# Editing an antibody Fv against a MORN repeat variant

The target is a MORN repeat variant from Salipaludibacillus aurantiacus.

Target sequence: MVKYNVVKIEYHDKNGKKIKFDCQDVELFDNTPEYTGYWSAERVTYKDFRLTEKNRSQFIFYTDQHIRLEGRGAVQSNGQNGYSIIGEGELVRK

Starting Fv: VH: EVQLVESGGGLVQPGGSLRLSCAASGYTFLGVSMNWVRQAPGKGLEWVGDIFIRLGATNYNQNFKDRFTISRDKSKNTAYLQMNSLRAEDTAVYYCARPPPRPDHGRALAYWGQGTLVTVSS VL: DIQMTQSPSSLSASVGDRVTITCRASESLYFSGYNSLNWFQQKPGKAPKLLIYSASNLQSGVPSRFSGSGSGTDFTLTISSLQPEDFATYYCHQSFDDTWAFGQGTKVEIK

Computed backbone of the complex, before any changes:
Amino acid sequence: MVKYNVVKIEYHDKNGKKIKFDCQDVELFDNTPEYTGYWSAERVTYKDFRLTEKNRSQFIFYTDQHIRLEGRGAVQSNGQNGYSIIGEGELVRK
Amino acid sequence: EVQLVESGGGLVQPGGSLRLSCAASGYTFLGVSMNWVRQAPGKGLEWVGDIFIRLGATNYNQNFKDRFTISRDKSKNTAYLQMNSLRAEDTAVYYCARPPPRPDHGRALAYWGQGTLVTVSS
Amino acid sequence: DIQMTQSPSSLSASVGDRVTITCRASESLYFSGYNSLNWFQQKPGKAPKLLIYSASNLQSGVPSRFSGSGSGTDFTLTISSLQPEDFATYYCHQSFDDTWAFGQGTKVEIK
């Protein structure tokens, strides 16, 4: 399992608009090479954007090591603890 | 080798209901979606919707949202399409399809079943 | 929802001809260096077969005479030298958003 510290997340909303936001304390876990689609981003805080209209999307993760990672995922609310993004398919390094 | 097998098609009267099944074999993979695509006789392909097998999250073509429900049984690696209030225009071959788990294929539907025919007729 | 329009609806060509099919999306399909536009071939009585994924990538096992190009909203499938086994209907497909769509199809007939 590989862990990344995420500093920015990008996705497209229901209408195709690019949404990009800065992150703090977001961890991206990748269980490569054993399982495709077994990755998650944890403690995603959502200040200025709502994910309620789109539960599944393509996400780009920008790490503090200047690595970009992309994957399709489903958003899961953790109440006031923010969101998890649960991988649907593989996470790809760009 | 991944194989997808649809079942449950047949003849049904207008207003009736039918549940289709899509069983996957070759390996178990909960981290991808299963898609339903239909094709009326002599017509093009129409995406019906999908389900993320691990979480049960769904997306639907708006045209079917109020009559069709997609579900799954994780233990059987099987997706279902429940069709209610069927109409003659729902007559079609129904396919299940899914993307590969590999990232270099994106979300392209690389794996297809052979389809199951649903005929809605008096 | 993103609408997909193919052109032409049908065509006839001879073995050896270069054939082009176009697909236009009502919104851009570009995200992070690639386009979520896929091409399928379907022969009568059979399930669709993936030819091209992400606009320009040849699916494994597909002959090299098939190629895809384009970006954003405008995409092209090319068959460089048409073979008898290529008579079929071809569909473009967008996998960009959470509601997917196919083009209406292009029927290719061999003279």
């Amino acid at each position: 399992m590989v862990k990344y510290n995420v500093v920015k997340i990008e996705y497209h909303d229901k209408n195709g608009k690019k949404i990009k936001f800065d992150c703090q304390d977001v961890e991206l876990f990748d269980n490569t090479p054993e399982y495709t689609g077994y990755w998650s981003a944890e403690r995603v805080t959502y200040k200025d954007f709502r994910l309620t209209e789109k539960n599944r999307s393509q996400f780009i993760f920008y790490t503090d090591q200047h690595i970009r990672l992309e994957g399709r995922g489903a958003v899961q609310s953790n109440g006031q603890n923010g969101y998890s993004i649960i991988g649907e398919g593989e996470l790809v390094r760009k | 080798e991944v194989q997808l097998v649809e079942s449950g098609g047949g003849l049904v009267q207008p207003g009736g209901s039918l549940r289709l099944s899509c069983a996957a074999s070759g390996y178990t993979f909960l981290g991808v979606s299963m898609n339903w695509v239909r094709q009326a006789p002599g017509k093009g392909l129409e995406w019906v919707g999908d389900i993320f097998i691990r979480l049960g999250a769904t997306n639907y073509n708006q045209n079917f949202k109020d009559r069709f429900t997609i579900s799954r049984d994780k233990s059987k690696n099987t997706a279902y399409l429940q069709m209610n209030s069927l109409r003659a225009e729902d007559t079609a071959v129904y396919y299940c399809a899914r993307p590969p788990p590999r990232p270099d294929h994106g979300r392209a539907l690389a794996y297809w079943g052979q389809g199951t025919l649903v005929t809605v007729s008096s | 929802d993103i609408q997909m329009t193919q052109s032409p609806s049908s065509l006839s060509a001879s073995v050896g001809d270069r054939v082009t099919i176009t697909c236009r999306a009502s919104e851009s399909l570009y995200f992070s260096g690639y386009n979520s536009l896929n091409w399928f071939q379907q022969k009568p009585g059979k399930a669709p077969k993936l030819l091209i994924y992400s606009a320009s990538n040849l699916q494994s096992g597909v002959p090299s005479r098939f190629s895809g190009s384009g970006s954003g909203t405008d995409f092209t499938l090319t068959i460089s030298s048409l073979q008898p086994e290529d008579f079929a209907t071809y569909y473009c497909h967008q996998s960009f958003d959470d509601t997917w769509a196919f083009g209406q199809g292009t029927k290719v007939e061999i003279k």

All structures and binding outcomes here are computed predictions, not measurements.

## CDR-H2 and the neighboring loops

The first step is HC p.Phe52Ser (numbering is sequential in each chain; HC and LC mark the binder's heavy and light chains, and unmarked residues are the target's). The phenylalanine lies against Ala74, Ile86 and Glu88. The edit is predicted to be severely damaging. No reliable pose emerges, plausibly because serine is too small and polar to cover this patch. The starting design remains the parent, meaning the best so far.

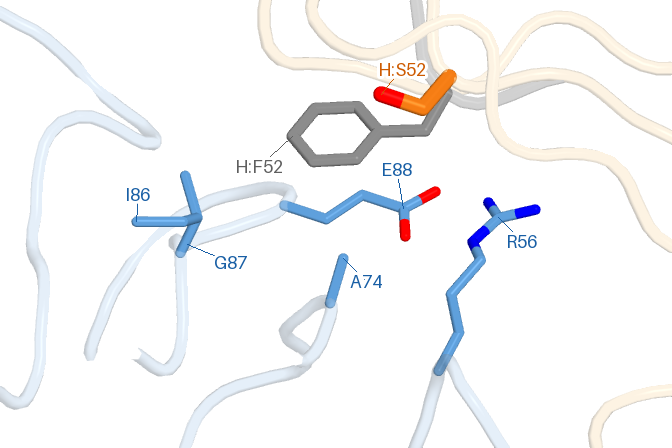
HC p.Phe52Ser on the parent's pose, with the old side chain gray, the new one orange, and target Ala74, Ile86 and Glu88 blue. These views use one predicted model apiece and draw its polar contacts as dashes; the text follows the consensus of the predictions, so the two can differ.

Next come HC p.Gly31Met, p.Phe52Met and p.Asp104Ser, with LC p.Phe31Gln. HC Gly31 makes a backbone hydrogen bond with Gly89, HC Phe52 covers the Ala74 patch, and HC Asp104 has no stable partner. LC Phe31 touches Tyr11, His12, Gln58 and Ile60. The modelled interaction gets stronger, and this becomes the parent. HC Met31 keeps the bond and adds packing against Gly89, HC Met52 covers the same patch, HC Ser104 stays unengaged, and LC Gln31 retains only His12. Elsewhere, the HC Pro103 backbone gains a bond to Gln58. No single edit can take the credit.

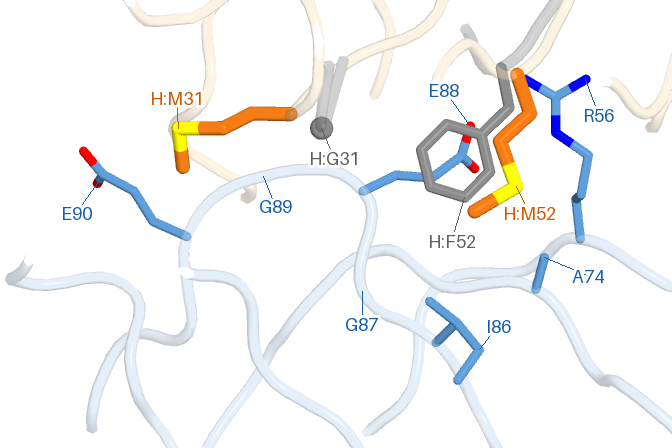
HC p.Phe52Met and p.Gly31Met near target Ala74, Ile86, Glu88 and Gly89.

HC p.Met31Gln, p.Met52Asn and p.Leu55Trp now accompany LC p.Ser32Asn. The old residues touch Gly89, the Ala74 patch, Ile86 and Ile60, respectively. The set is predicted to destabilize the complex greatly, leaving no dependable pose. Lost hydrophobic cover at HC 52 is one possible cause.

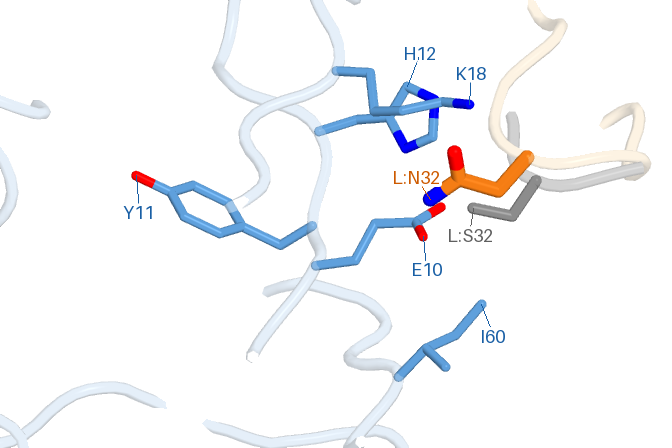
LC p.Ser32Asn on the parent's pose, near target His12 and Ile60.

LC p.Ser36Tyr replaces a serine with no consistent target contact. The modelled interaction gets weaker. Tyrosine only grazes Gln58, while the pose shifts and HC Pro103 loses its contacts with Gln58 and Glu70. The added bulk may unseat CDR-H3.

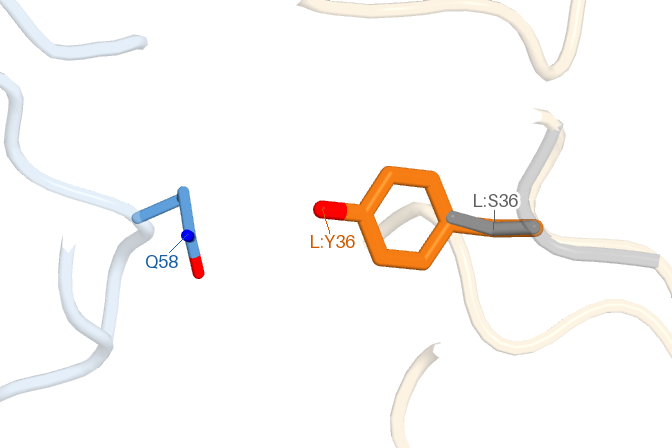
LC p.Ser36Tyr near target Gln58, with the parent laid onto the new pose.

The following step joins HC p.Met52Phe to LC p.Gln31Tyr, p.Tyr34Arg and p.Asp98Asn. In order, the old residues cover the Ala74 patch, touch His12, bond to Gln58 and skim the Lys54–Arg56 loop. The combination is predicted to be damaging. HC Phe52 trades Ile86 for Arg56 and Gly87, LC Tyr31 adds Glu10 and Lys18, and LC Asn98 stays peripheral. LC Arg34 forms a salt bridge with Glu70 but approaches Lys94, so repulsion may offset that gain.

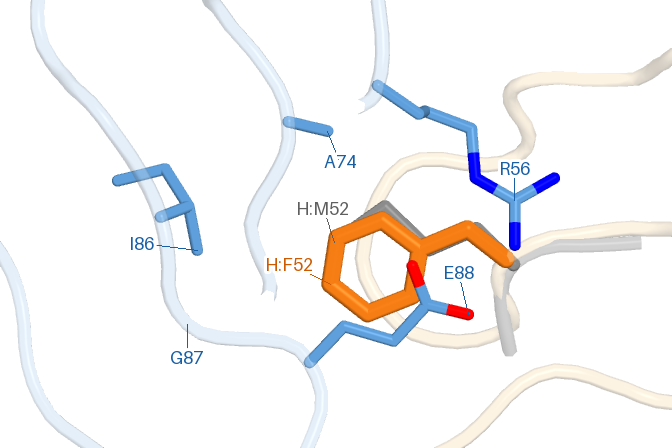
HC p.Met52Phe among target Arg56, Ala74, Ile86, Gly87 and Glu88.

## Around target Arg56, Tyr38 and Lys54

HC p.Tyr27Gly, p.Asp50Asn and p.Pro101Val come with LC p.Phe96Ala. HC Tyr27 has no lasting contact, HC Asp50 pairs with Arg56, HC Pro101 engages Arg72 and Glu90, and LC Phe96 meets Gly16 and Lys54. The modelled interaction gets much weaker. With no trustworthy pose, the removed negative charge and a looser CDR-H3 are only suspects.

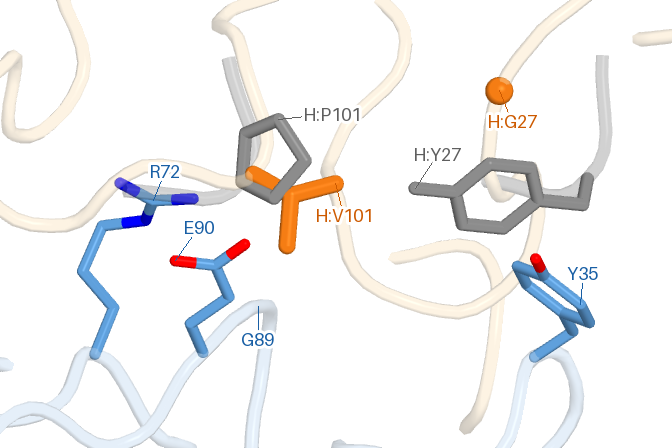
HC p.Pro101Val and p.Tyr27Gly on the parent's pose, near target Tyr35, Arg72 and Glu90.

HC p.Arg54His changes a residue resting against Tyr38. It is predicted to be tolerated, with no clear gain, so the parent stays. Histidine also packs against Tyr38, suggesting that this contact does not need arginine's charge.

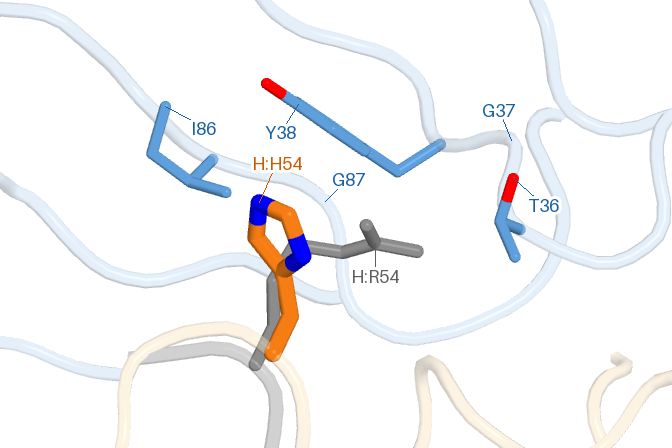
HC p.Arg54His beside target Gly37, Tyr38 and Ile86.

LC p.Phe96Tyr alters a residue that touches Gly16 and bonds to Lys54 through its backbone. The modelled interaction is essentially unchanged, and the edit is not kept. Tyrosine preserves the Lys54 bond and swaps packing for a hydrogen bond to the Gly16 backbone, apparently an even trade.

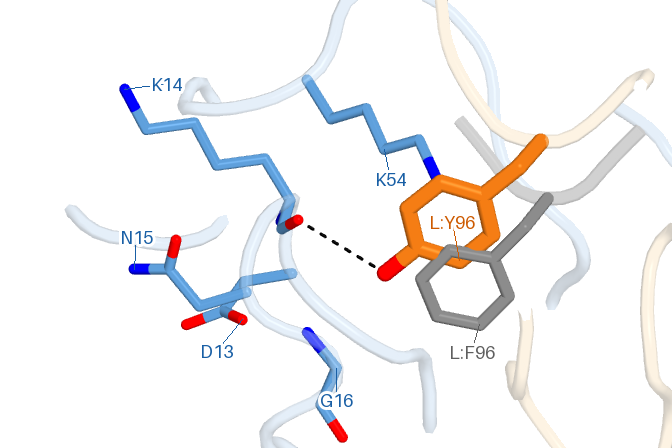
LC p.Phe96Tyr near target Lys14, Gly16 and Lys54.

HC p.Arg54Pro and p.Ala57Asn are combined with LC p.Asp97Glu and p.Asp98Lys. The arginine lies on Tyr38, while the others brush the Lys54–Arg56 loop. These edits are predicted to be highly damaging, and the pose becomes uncertain. Proline could distort CDR-H2, or lysine could repel that basic loop.

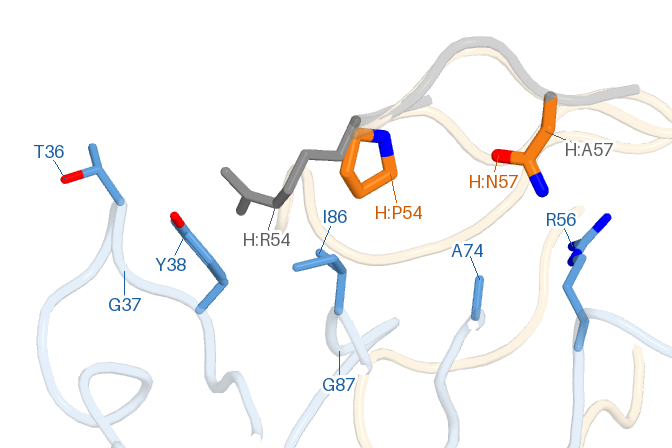
HC p.Arg54Pro and p.Ala57Asn on the parent's pose, near target Tyr38 and Arg56.

## CDR-H3 and target Glu70–Arg72

HC p.Pro103Ser replaces a proline that nestles against Glu70, Gly71, Glu90 and Val92, its backbone bonded to Gln58. This is predicted to destabilize the complex. No convincing pose results; serine probably supplies neither the ring's packing nor its rigidity.

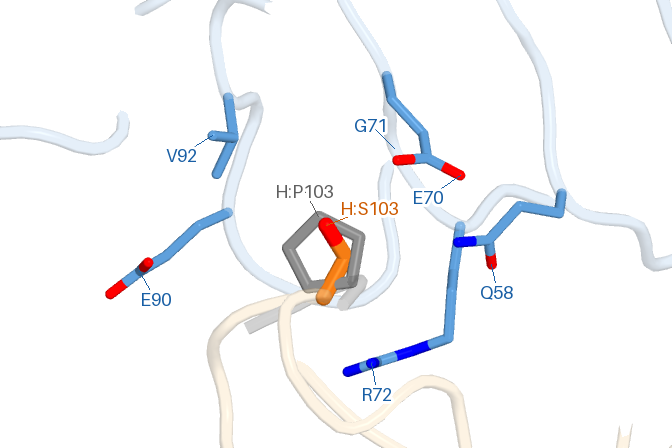
HC p.Pro103Ser on the parent's pose, near target Gln58, Glu70 and Val92.

HC p.Pro103Lys replaces the same proline, next to Glu70 and Glu90. The modelled interaction gets far weaker, with no reliable contacts to inspect. Nearby acidic residues seemingly cannot compensate for losing the compact ring.

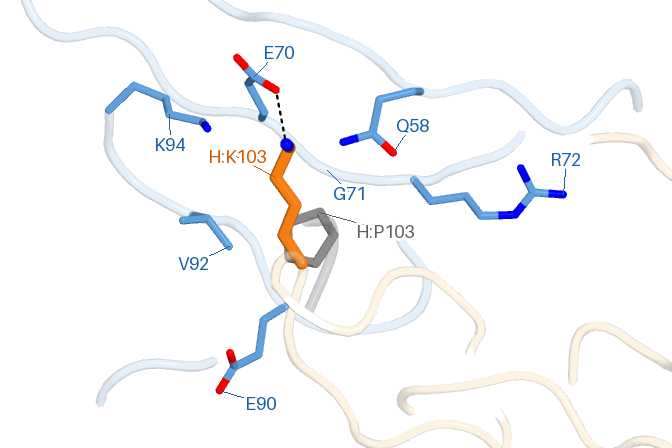
HC p.Pro103Lys near target Glu70, Glu90, Val92 and Lys94.

HC p.Arg102Asn, p.Gly106Lys and p.Arg107Lys arrive with LC p.Tyr34Gln. The HC Arg102 and HC Gly106 backbones bond to Arg72. HC Arg107 lies against Arg56 and Arg72, despite their like charge, and pairs with Glu88, while LC Tyr34 bonds to Gln58. The step is predicted to be severely damaging. The pose is unresolved, perhaps because the loop no longer fits around Arg72.

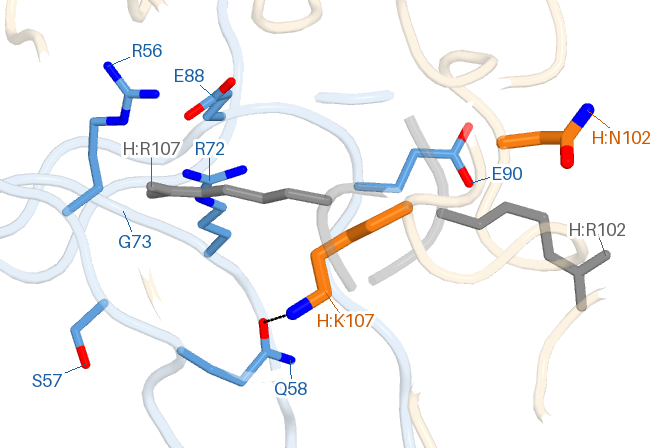
HC p.Arg107Lys and p.Arg102Asn near target Arg56, Arg72, Glu88 and Glu90.

## The heavy-chain surface around target Glu88

HC p.Ser33Tyr changes a serine in light contact with Arg56 and Glu88. It is predicted to destabilize the complex sharply. No credible pose is found, and the likely reason is too little room for an aromatic ring.

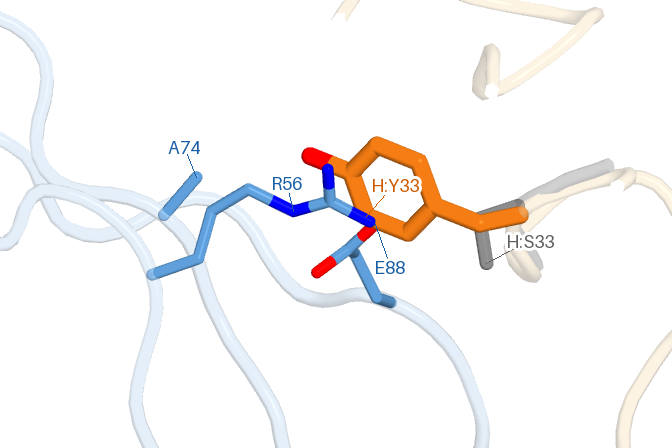
HC p.Ser33Tyr on the parent's pose, near target Arg56, Ala74 and Glu88.

Another step combines HC p.Asp50Tyr, p.Asn59Gln and p.Pro99Trp with LC p.Ser32Thr. The old residues respectively pair with Arg56, graze Arg56, graze Arg72 and touch Ile60. The modelled interaction weakens greatly and the placement is unreliable. Crowding or the missing salt bridge could be responsible.

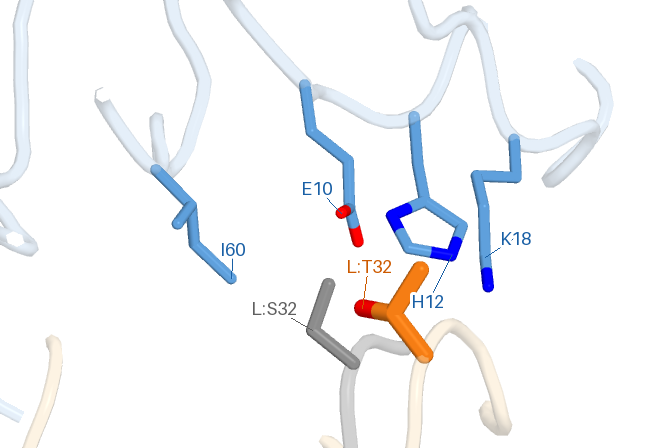
LC p.Ser32Thr on the parent's pose, near target His12 and Ile60.

HC p.Met31Gly restores the starting residue where methionine packs against Gly89 and bonds to its backbone. The edit is predicted to be strongly advantageous and gives a new parent. Glycine itself only skims Tyr38, Glu88 and Gly89. However, HC Leu30 now reaches Tyr38, and HC Ser33 and HC Met52 both engage Arg56, although LC Tyr34 loses Gln58. Glycine's small size or flexibility may let its neighbors settle. The earlier gain therefore probably came despite HC Met31.

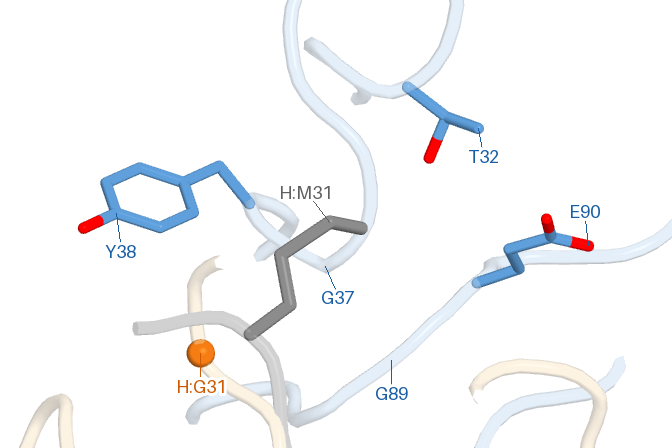
HC p.Met31Gly near target Gly37, Tyr38 and Gly89.

On this parent, HC p.Ser33Tyr and p.Pro103Gly join LC p.Phe96Ser and p.Asp98Val. HC Ser33 bonds to Arg56 and Glu88, and HC Pro103 meets Gln58, Glu70, Gly71 and Val92. LC Phe96 brushes Lys14, and LC Asp98 bonds to Asn55. The modelled interaction gets much weaker, without a dependable pose. Both HC positions were sensitive to single edits, so either could explain it.

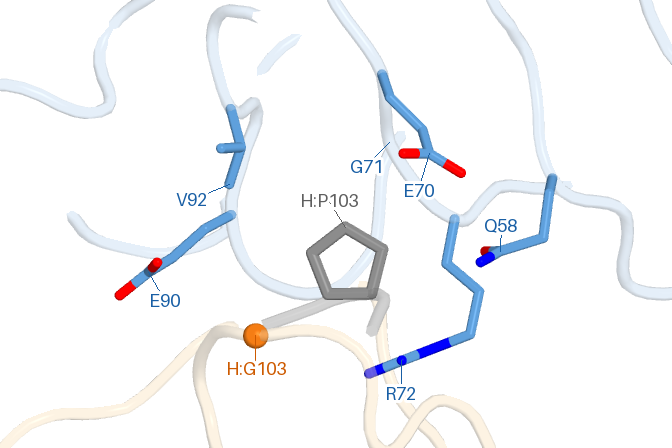
HC p.Pro103Gly on the parent's pose, near target Gln58, Glu70 and Val92.

HC p.Met52Phe, now alone, replaces a methionine touching Arg56, Ala74, Ile86 and Glu88. It is predicted to be highly damaging. Phenylalanine keeps those partners and adds Gly87, so its own contacts do not explain the result. Nearby, HC Leu30 loses Tyr38, HC Ser33 loses its Arg56 bond and HC Leu55 loses Glu53. The rigid ring may prevent a fit that flexible methionine allows.

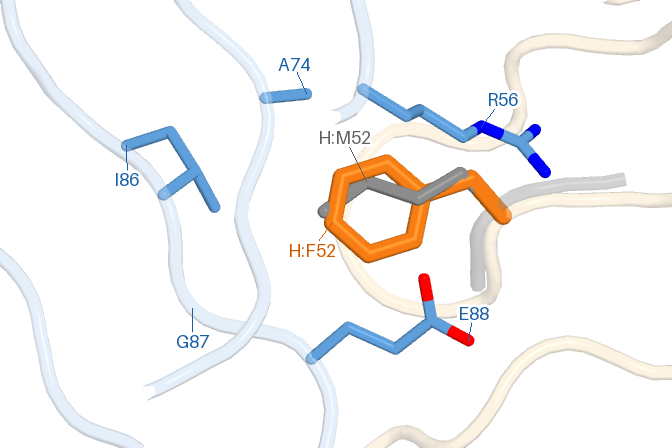
HC p.Met52Phe beside target Arg56, Ala74, Ile86, Gly87 and Glu88.

## The whole interface

The best design carries HC p.Phe52Met, HC p.Asp104Ser and LC p.Phe31Gln. Its modelled interaction is much stronger than the starting design's, though the interface is predicted with only moderate confidence.

Final Fv: VH: EVQLVESGGGLVQPGGSLRLSCAASGYTFLGVSMNWVRQAPGKGLEWVGDIMIRLGATNYNQNFKDRFTISRDKSKNTAYLQMNSLRAEDTAVYYCARPPPRPSHGRALAYWGQGTLVTVSS VL: DIQMTQSPSSLSASVGDRVTITCRASESLYQSGYNSLNWFQQKPGKAPKLLIYSASNLQSGVPSRFSGSGSGTDFTLTISSLQPEDFATYYCHQSFDDTWAFGQGTKVEIK

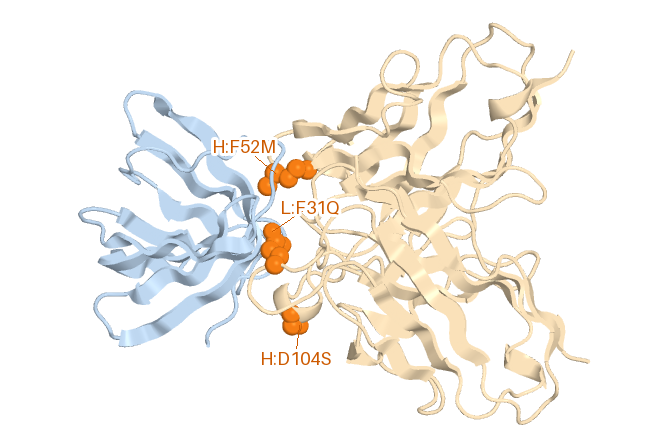
The final complex, with the target pale blue, the binder pale orange and side chains that differ from the start as orange spheres.

The predictions favor an interface carried mainly by the heavy chain. They prefer flexible, hydrophobic methionine at HC 52 over Ala74 and Ile86, glycine at HC 31, small polar serine at HC 33 beside Arg56 and Glu88, and proline at HC 103 against Glu70, Gly71 and Val92. HC 54 tolerates histidine and LC 96 tolerates tyrosine, while the separate value of HC Ser104 and LC Gln31 is unknown.

They disfavor tyrosine at HC 33 or LC 36, methionine at HC 31, serine or phenylalanine at HC 52, and replacing HC Pro103. Side chains that leave their neighbors well seated appear to fare better than those that merely add contacts of their own.